The binder covers a patch of 2-hydroxychromene-2-carboxylate isomerase made of one face of a helix and the loops beside it, where charged side chains mix with nonpolar ones. It is a 94-residue minibinder that meets this surface mainly through its first helix. All structures and binding changes here are computed predictions, not measurements.

Target sequence: MSGTARGRRRTRRPPRFYFSLRSPYSWLAYRDLIAHHPRLAAALEWVPFFEPDELSRKLLDEAGGSFPYTPMSPEKHRYILQDVRRLAAERGLSLSWPVDREPVWEVPHLGYLAAARHGMGPEYIALAARARWELGQDICDRSVIGSIGARLGLDGEELASASDDPELRAEGVRVLLEIQRDGVFGVPFFVDHYDKYWGVDRLPAFVAALTGRSPELAEPPADPEVALTEPERSVDDGHAGGCG

Starting binder sequence: GFTFREELSELQYSLSWLKGQDATPRDLRRLADDIASLARELPEDGSPEVLPVQEAAVDIFENLAEAAEARGFPRLAREVRALRDRAERAVRAR

Structure prediction before any mutation:
């Protein structure tokens, strides 16, 4: 019978954005999404990707999972700083490069899960990303996360201590297991069905493919008068300077 | 060129990376010298952007000294703490 598995398996999982509040390229992809693709951003499932601390690593191991961590050399890390500085400048973004001193990534990311339970996920990401990348603040500092919670009208202590909550920690482990099952190995990462795109420079391809299949997710054309003047392909592509 | 904050961030990253390696006393000493060089290049004018970098350098020296002790390099740890103390005096002079 056609449709035999229809009831349980018919729903296609929404397209997904795997992000990390740690990652500068994830920050750039985030900013591109909200600035240029707000309809698509609203339709995405947002999945936090974070390196587990010792407790979460143990729980992940016990559940049969692993985290795809590959430390980069200091030379590569210095290159990334240069590259991100250029990419931020091209977008007109302020950048204050953070200093990470023994960070615990559960602090900001389980705070995100707590905020998302209250329906404030996007607002939390906006404040946390600004805190880390534009203000250079330590988002692994619980007092910073608490302040973000208070600004959102939430219980700041709940967010600040989210990594002490065993239910939120178990949820974080389930997210990491799903990331592994999804075949995601780094961020920013975009998935629609089986199509995978890794890196901020792949966002345009992801957008083109997704809006080609789902035209309602495309942004409306610019002002008709502006749209009629001249389409300049090279100026509208990412590295055209001043298009940021 | 990198700003002082960016250089400090890269030195902190190098420390974190070396902690995951089988680092020798030479590796740790080279990093200590790089931190000390950065600290000497900082302006002494007490500007708001300089003081946080100076305070962070003091903290990185202490973390590096602890790493040296944990690896059984007590003489290196003492030398690094002397550098930390020098940097700490510069912070207090403000």
């Amino acid at each position: 019978m056609s449709g035999t598995a229809r009831g349980r398996r018919r729903t296609r999982r929404p397209p997904r954005f795997y992000f990390s509040l740690r990652s500068p390229y994830s920050w750039l992809a985030y900013r591109d999404l909200i600035a240029h693709h707000p309809r698509l951003a609203a339709a995405l499932e947002w999945v936090p990707f974070f390196e587990p601390d010792e407790l979460s690593r143990k729980l992940l191991d016990e559940a049969g999972g692993s985290f795809p961590y590959t430390p980069m050399s200091p030379e590569k890390h210095r290159y990334i700083l240069q590259d991100v500085r250029r990419l931020a400048a091209e977008r007109g973004l302020s950048l204050s490069w953070p200093v990470d001193r023994e960070p615990v990534w559960e602090v900001p990311h389980l705070g995100y899960l707590a905020a998302a339970r209250h329906g404030m996920g996007p607002e939390y990401i906006a404040l946390a990303a600004r805190a880390r990348w534009e203000l250079g603040q330590d988002i692994c500092d619980r007092s910073v996360i608490g302040s973000i919670g208070a600004r959102l009208g939430l219980d700041g202590e709940e967010l600040a201590s989210a990594s002490d909550d065993p239910e939120l920690r178990a949820e974080g482990v389930r997210v990491l297991l799903e990331i592994q099952r999804d075949g995601v190995f780094g961020v920013p990462f975009f998935v629609d069905h089986y199509d995978k795109y890794w890196g901020v420079d792949r966002l345009p391809a992801f957008v083109a493919a997704l809006t080609g299949r789902s035209p309602e997710l495309a942004e409306p054309p610019a002002d008709p008068e502006v749209a009629l003047t001249e389409p300049e392909r090279s100026v509208d592509d990412g590295h055209a300077g001043g298009c940021g | 060129g990198f700003t002082f904050r960016e250089e400090l961030s890269e030195l902190q990253y190098s420390l974190s990376w070396l902690k995951g390696q089988d680092a020798t006393p030479r590796d740790l000493r080279r990093l200590a010298d790089d931190i000390a060089s950065l600290a000497r290049e900082l302006p002494e004018d007490g500007s708001p952007e300089v003081l946080p970098v100076q305070e962070a350098a003091v903290d990185i020296f202490e973390n590096l000294a602890e790493a040296a002790e944990a690896r059984g390099f007590p003489r290196l740890a003492r030398e690094v703490r002397a550098l930390r103390d020098r940097a700490e005096r510069a912070v207090r002079a403000r």

Each candidate makes one substitution in the binder and is compared with the baseline, the best design up to that point.

True or false: E55→K, at a site in the binder's third helix with no steady target contact, is predicted to cost some binding.

Result: False; predicted binding is retained, and the baseline stays. Lysine finds no partner either, which probably explains why the charge reversal matters little, although the binder's D59 stops packing against the target's R101.

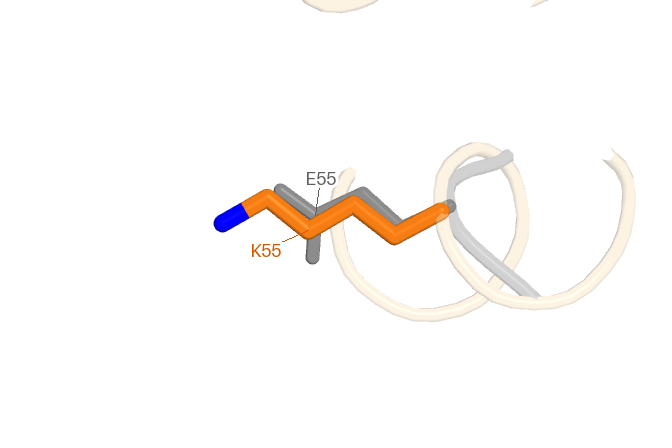
E55→K, with no target residue close enough to draw; close-ups show the old side chain in gray, the new one in orange and target residues in blue. These views use one predicted model apiece and draw its polar contacts as dashes; the description keeps to bonds found in a majority of the models.

The binder's G1 makes a backbone hydrogen bond to the target's R85. Is the G1→Y variant predicted to be the better binder?

Result: No, predicted worse. Tyrosine makes no lasting contact, and the binder adopts a different pose. A tiny, flexible residue may be what lets the chain's end settle against R85.

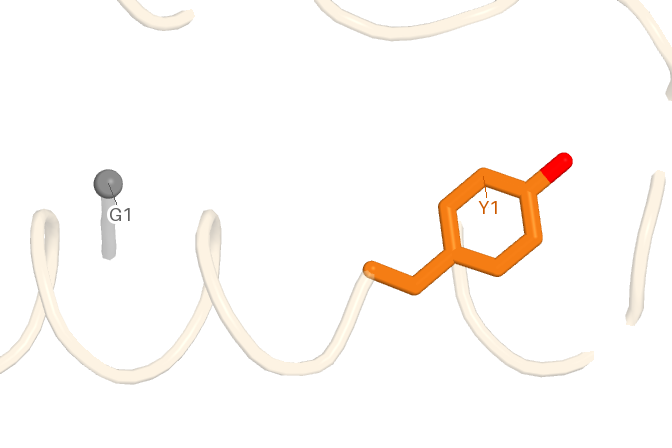
G1→Y, with the old binder laid onto the new pose and no target residue near enough to draw.

E10, in the binder's first helix, packs against the target's H77, R78 and L81, and hydrogen-bonds to H77 and the backbone of R78. If the binder carried E10→D, would its predicted binding get stronger?

Result: No, it is predicted to weaken sharply, and no reliable pose emerges. Aspartate keeps the charge but is one carbon shorter, so it may press a carboxylate against the target while offering too little side chain for packing.

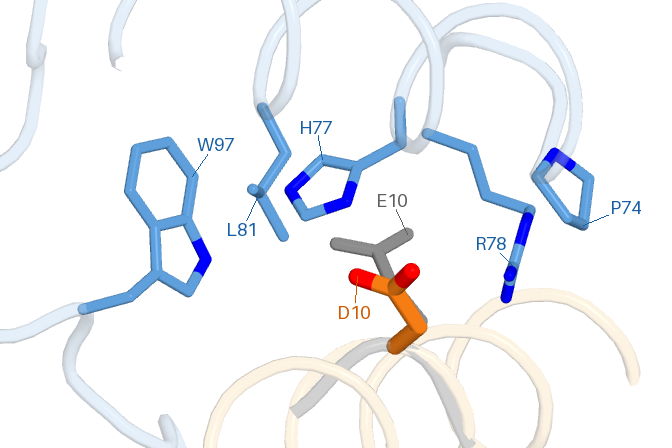
E10→D laid onto the earlier design's pose, beside target residues P74, H77, R78, L81 and W97.

The binder's K19, in the first helix, forms a salt bridge with the target's E102. Is it true that K19→E would leave predicted binding unaffected?

Result: No, predicted binding drops. The bridge disappears, and the binder's Q12 and D59 stop packing against the target's R101. Replacing an attraction with two like charges plausibly loosens this edge of the interface.

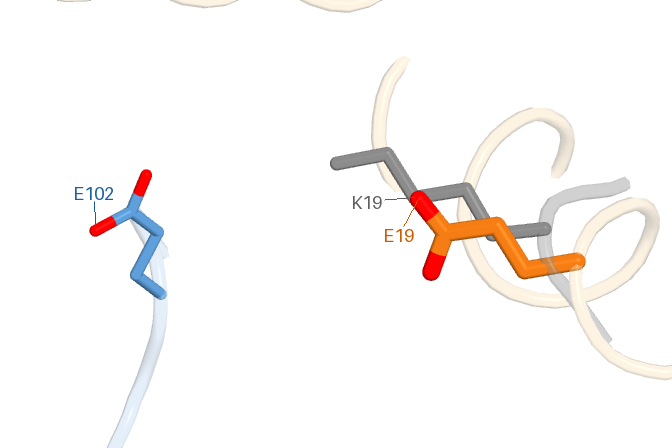
K19→E and the target's E102.

F4, near the start of the binder's first helix, has no steady contact with the target. Would the F4→P variant be expected to bind more weakly than the baseline, or more strongly?

Result: Much more strongly, by prediction, and it becomes the baseline. Proline makes no steady contact either, but its neighbors rearrange. The binder's R5 now packs against the target's W97 and V99, and its E6 against W97. Meanwhile, the binder's E7 loses its salt bridge to R78, and its S9 loses contacts with P98 and V99. Proline is well suited to a helix's first turn and may fix this segment in a better-fitting shape.

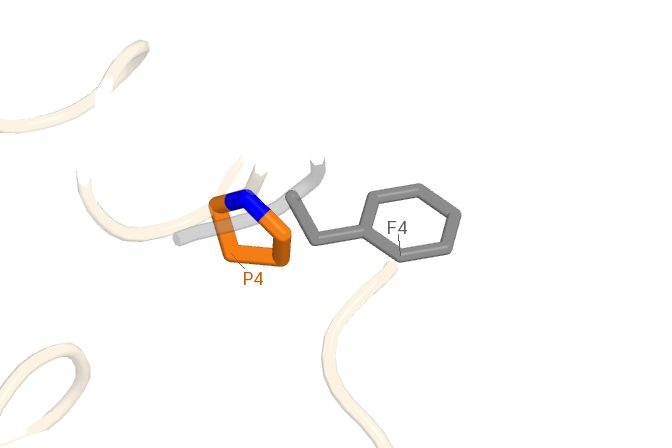
F4→P, with no target residue close enough to draw.

True or false: E62→R, at a third-helix position that makes no lasting target contact, is predicted to cost some binding.

Result: False; predicted binding holds about level, and the baseline is unchanged. Arginine adds a salt bridge to the target's E102, but an ion pair at the rim may barely repay the cost of displacing water.

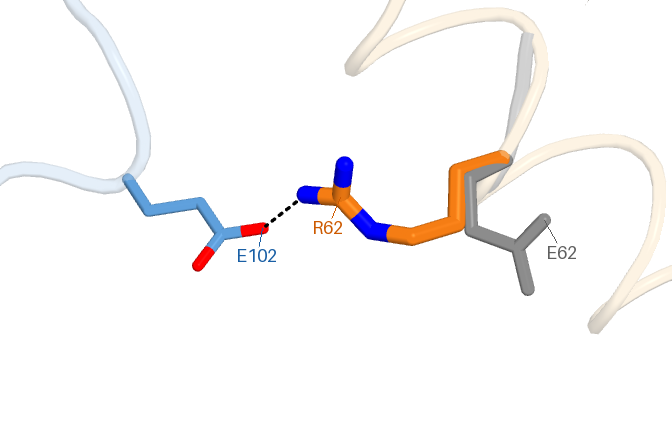
E62→R and the target's E102.

D59, in the binder's third helix, forms a salt bridge with the target's R101. Is the D59→N variant predicted to be the better binder?

Result: No, predicted worse. Asparagine hydrogen-bonds to the target's E102 instead. Since the two side chains are nearly the same size, the negative charge facing R101 is probably what counts.

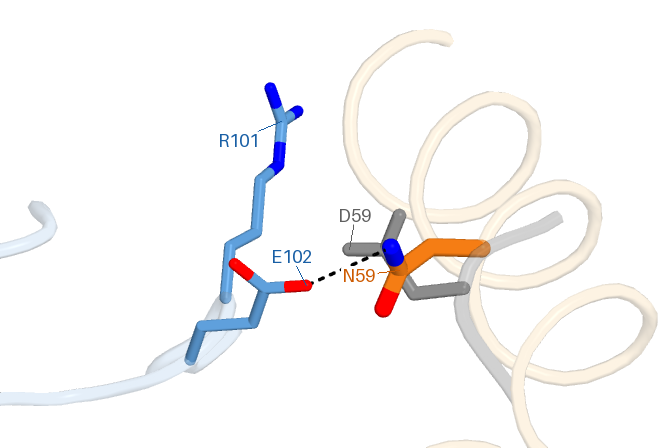
D59→N with the target's R101 and E102.

The binder's Q12, in the first helix, hydrogen-bonds to the backbone of the target's D100. If the binder carried Q12→V, would its modelled binding get stronger?

Result: No, it is expected to weaken instead. Valine packs against the target's R101, but its side chain cannot hydrogen-bond. Contacts also shift along the binder's helix: E7 and S9 regain those lost with F4→P, while R5 leaves V99, S9 loses a hydrogen bond to H77, and E10 loses a salt bridge to R78. Glutamine's long, polar side chain may help hold the helix in register.

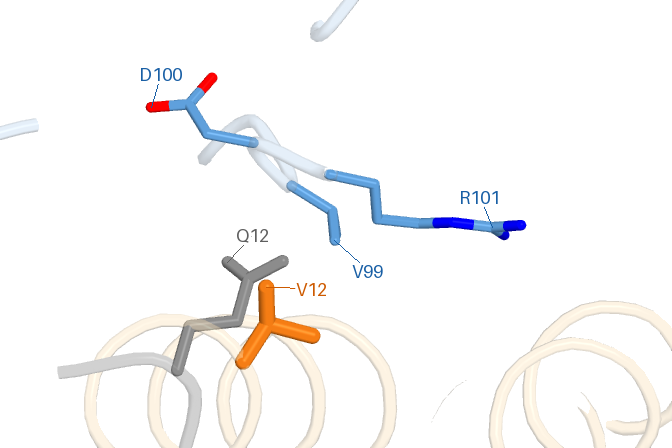
Q12→V with the target's V99, D100 and R101.

W17, in the binder's first helix, lies against the target's M72, S73 and P74. Is it true that W17→R would leave predicted binding unaffected?

Result: No, predicted binding falls. Arginine still packs against P74, and both it and the binder's Y13 form hydrogen bonds to the backbone of M72. However, its packing against M72 and S73 is gone, as is that of the binder's A56 against R101. A broad, flat ring seems to cover this stretch better than a flexible, charged chain.

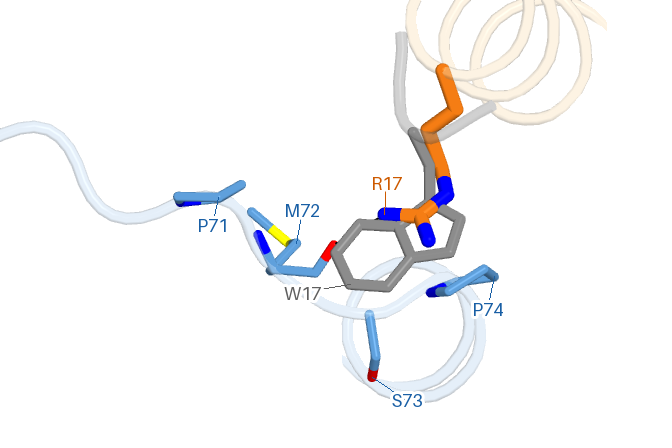
W17→R with the target's P71, M72, S73 and P74.

Y13, a turn earlier in the same binder helix, rests against the target's M72 and H77. Would the Y13→V variant be expected to bind more weakly than the baseline, or more strongly?

Result: More strongly, most likely, and it joins F4→P in the baseline. Valine touches the same two residues, so the contacts do not explain the gain. A compact nonpolar side chain may simply fit more easily.

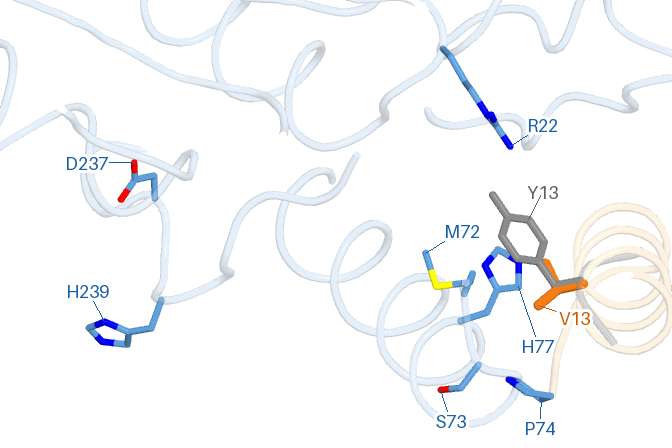
Y13→V with target residues R22, M72, S73, P74, H77, D237 and H239.

True or false: A56→F, where the binder's third helix packs against the target's R101, is predicted to cost some binding.

Result: True, and the predicted loss is large. Phenylalanine touches the target's V99, D100 and R101, and the binder's E55 gains packing against R101. But the binder's L8 and P52 both lose V99, and its Q12 loses the hydrogen bond to D100. The ring probably acts as a wedge where the surfaces need to sit close.

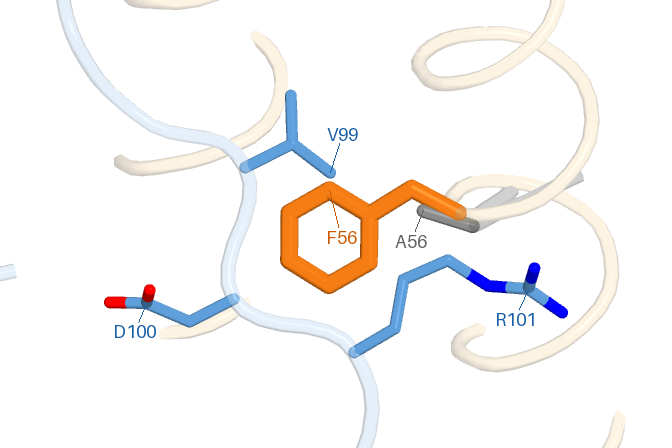
A56→F with the target's V99, D100 and R101.

V53, also in the binder's third helix, only grazes the target's V99. Is the V53→R variant predicted to be the better binder?

Result: No, predicted far worse, with no dependable pose to inspect. A long, charged side chain may have no room here, or may disturb the packing of the binder's own helices.

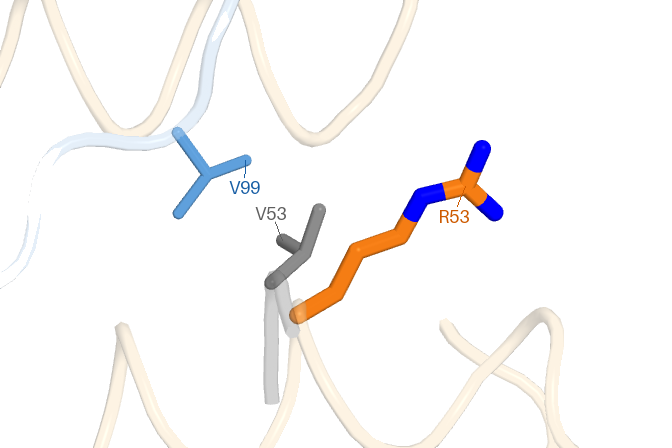
V53→R laid onto the earlier design's pose, beside the target's V99.

In the current baseline, the binder's E55 forms a salt bridge with the target's R101. If the binder carried E55→K in this setting, would its predicted binding get stronger?

Result: No, it is predicted to stay about the same, and glutamate is kept. Lysine gives up the bridge but packs against R101. With the binder's D59 available to pair with that arginine, a second acid may be dispensable.

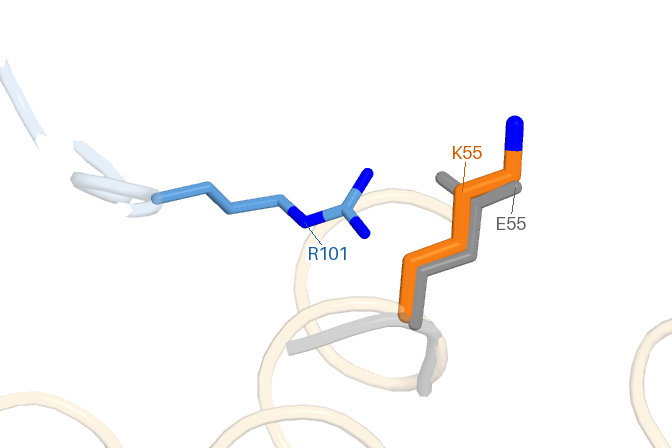
E55→K and the target's R101.

S14, in the binder's first helix, just brushes the target's P74. Is it true that S14→T would leave predicted binding unaffected?

Result: Yes, it is essentially unaffected in the prediction, and serine stays. Threonine touches P74 just as lightly, so its extra methyl group apparently adds little.

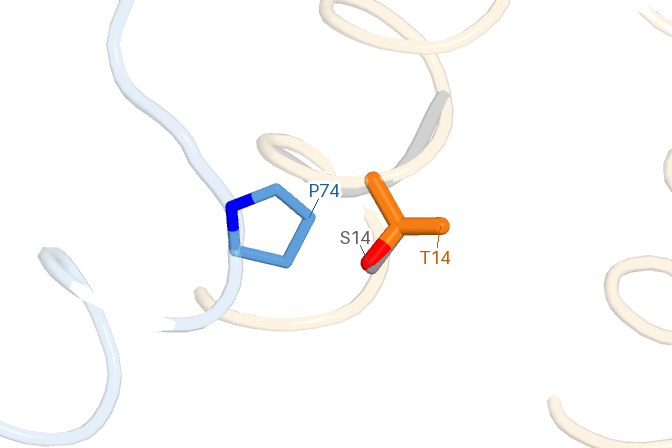
S14→T and the target's P74.

The binder's E10 now packs against the target's R78 and forms a salt bridge with it. Would the E10→L variant be expected to bind more weakly than the baseline, or more strongly?

Result: More strongly, the prediction suggests, and the substitution enters the baseline. Leucine packs against the target's P74 and H77, while the bridge is lost, along with a hydrogen bond from the binder's S9 to the target's W97. Taken with E10→D, this suggests that the site values nonpolar packing more than negative charge.

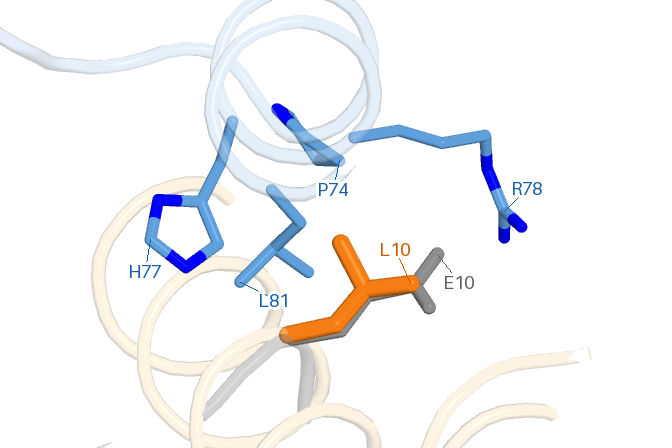
E10→L with the target's P74, H77, R78 and L81.

True or false: F2→L, where the binder's opening loop rests on the target's R78, L81 and Q82, is predicted to cost some binding.

Result: False; predicted binding is about equal, and phenylalanine is kept. Leucine touches only L81, which hints that this nonpolar contact is the useful one.

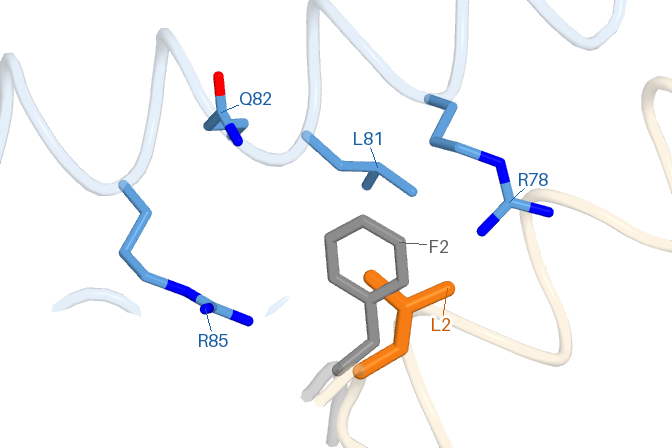
F2→L with the target's R78, L81, Q82 and R85.

The best design overall carries F4→P, E10→L and Y13→V. Its interface is modelled with confidence, and it is predicted to bind far better than the starting design.

Final binder sequence: GFTPREELSLLQVSLSWLKGQDATPRDLRRLADDIASLARELPEDGSPEVLPVQEAAVDIFENLAEAAEARGFPRLAREVRALRDRAERAVRAR

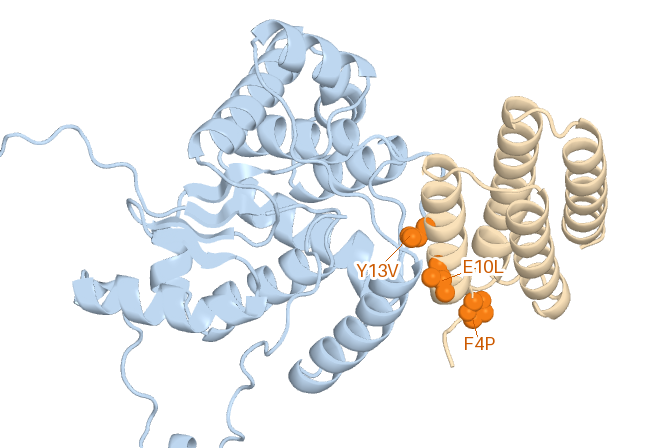
The whole final complex, with the target in pale blue, the binder in pale orange and side chains that differ from the start as orange spheres.

What does this target want from a binder? The predictions favor nonpolar cover over the target's P71 to H77, with leucine at binder position 10, a compact valine at 13 and a broad tryptophan at 17. They favor glycine at 1 beside the target's R85, phenylalanine or leucine at 2 against L81, and proline at 4, with the binder's R5 and E6 resting on the target's W97.

Along the target's V99 to E102, the predictions favor a close fit, with modest side chains at binder positions 53 and 56. Glutamine at 12 reaches the backbone of D100, and aspartate at 59 pairs with R101. Lysine is preferred to glutamate at 19, although it makes no steady contact in the final model. Positions 14, 55 and 62 tolerate the substitutions tried.

The predictions argue most strongly against aspartate at binder position 10, arginine at 53 and a bulky ring at 56. They also caution against judging a substitution by its new contacts alone, since an added salt bridge can bring nothing and a residue with no steady target contact can bring a large predicted gain.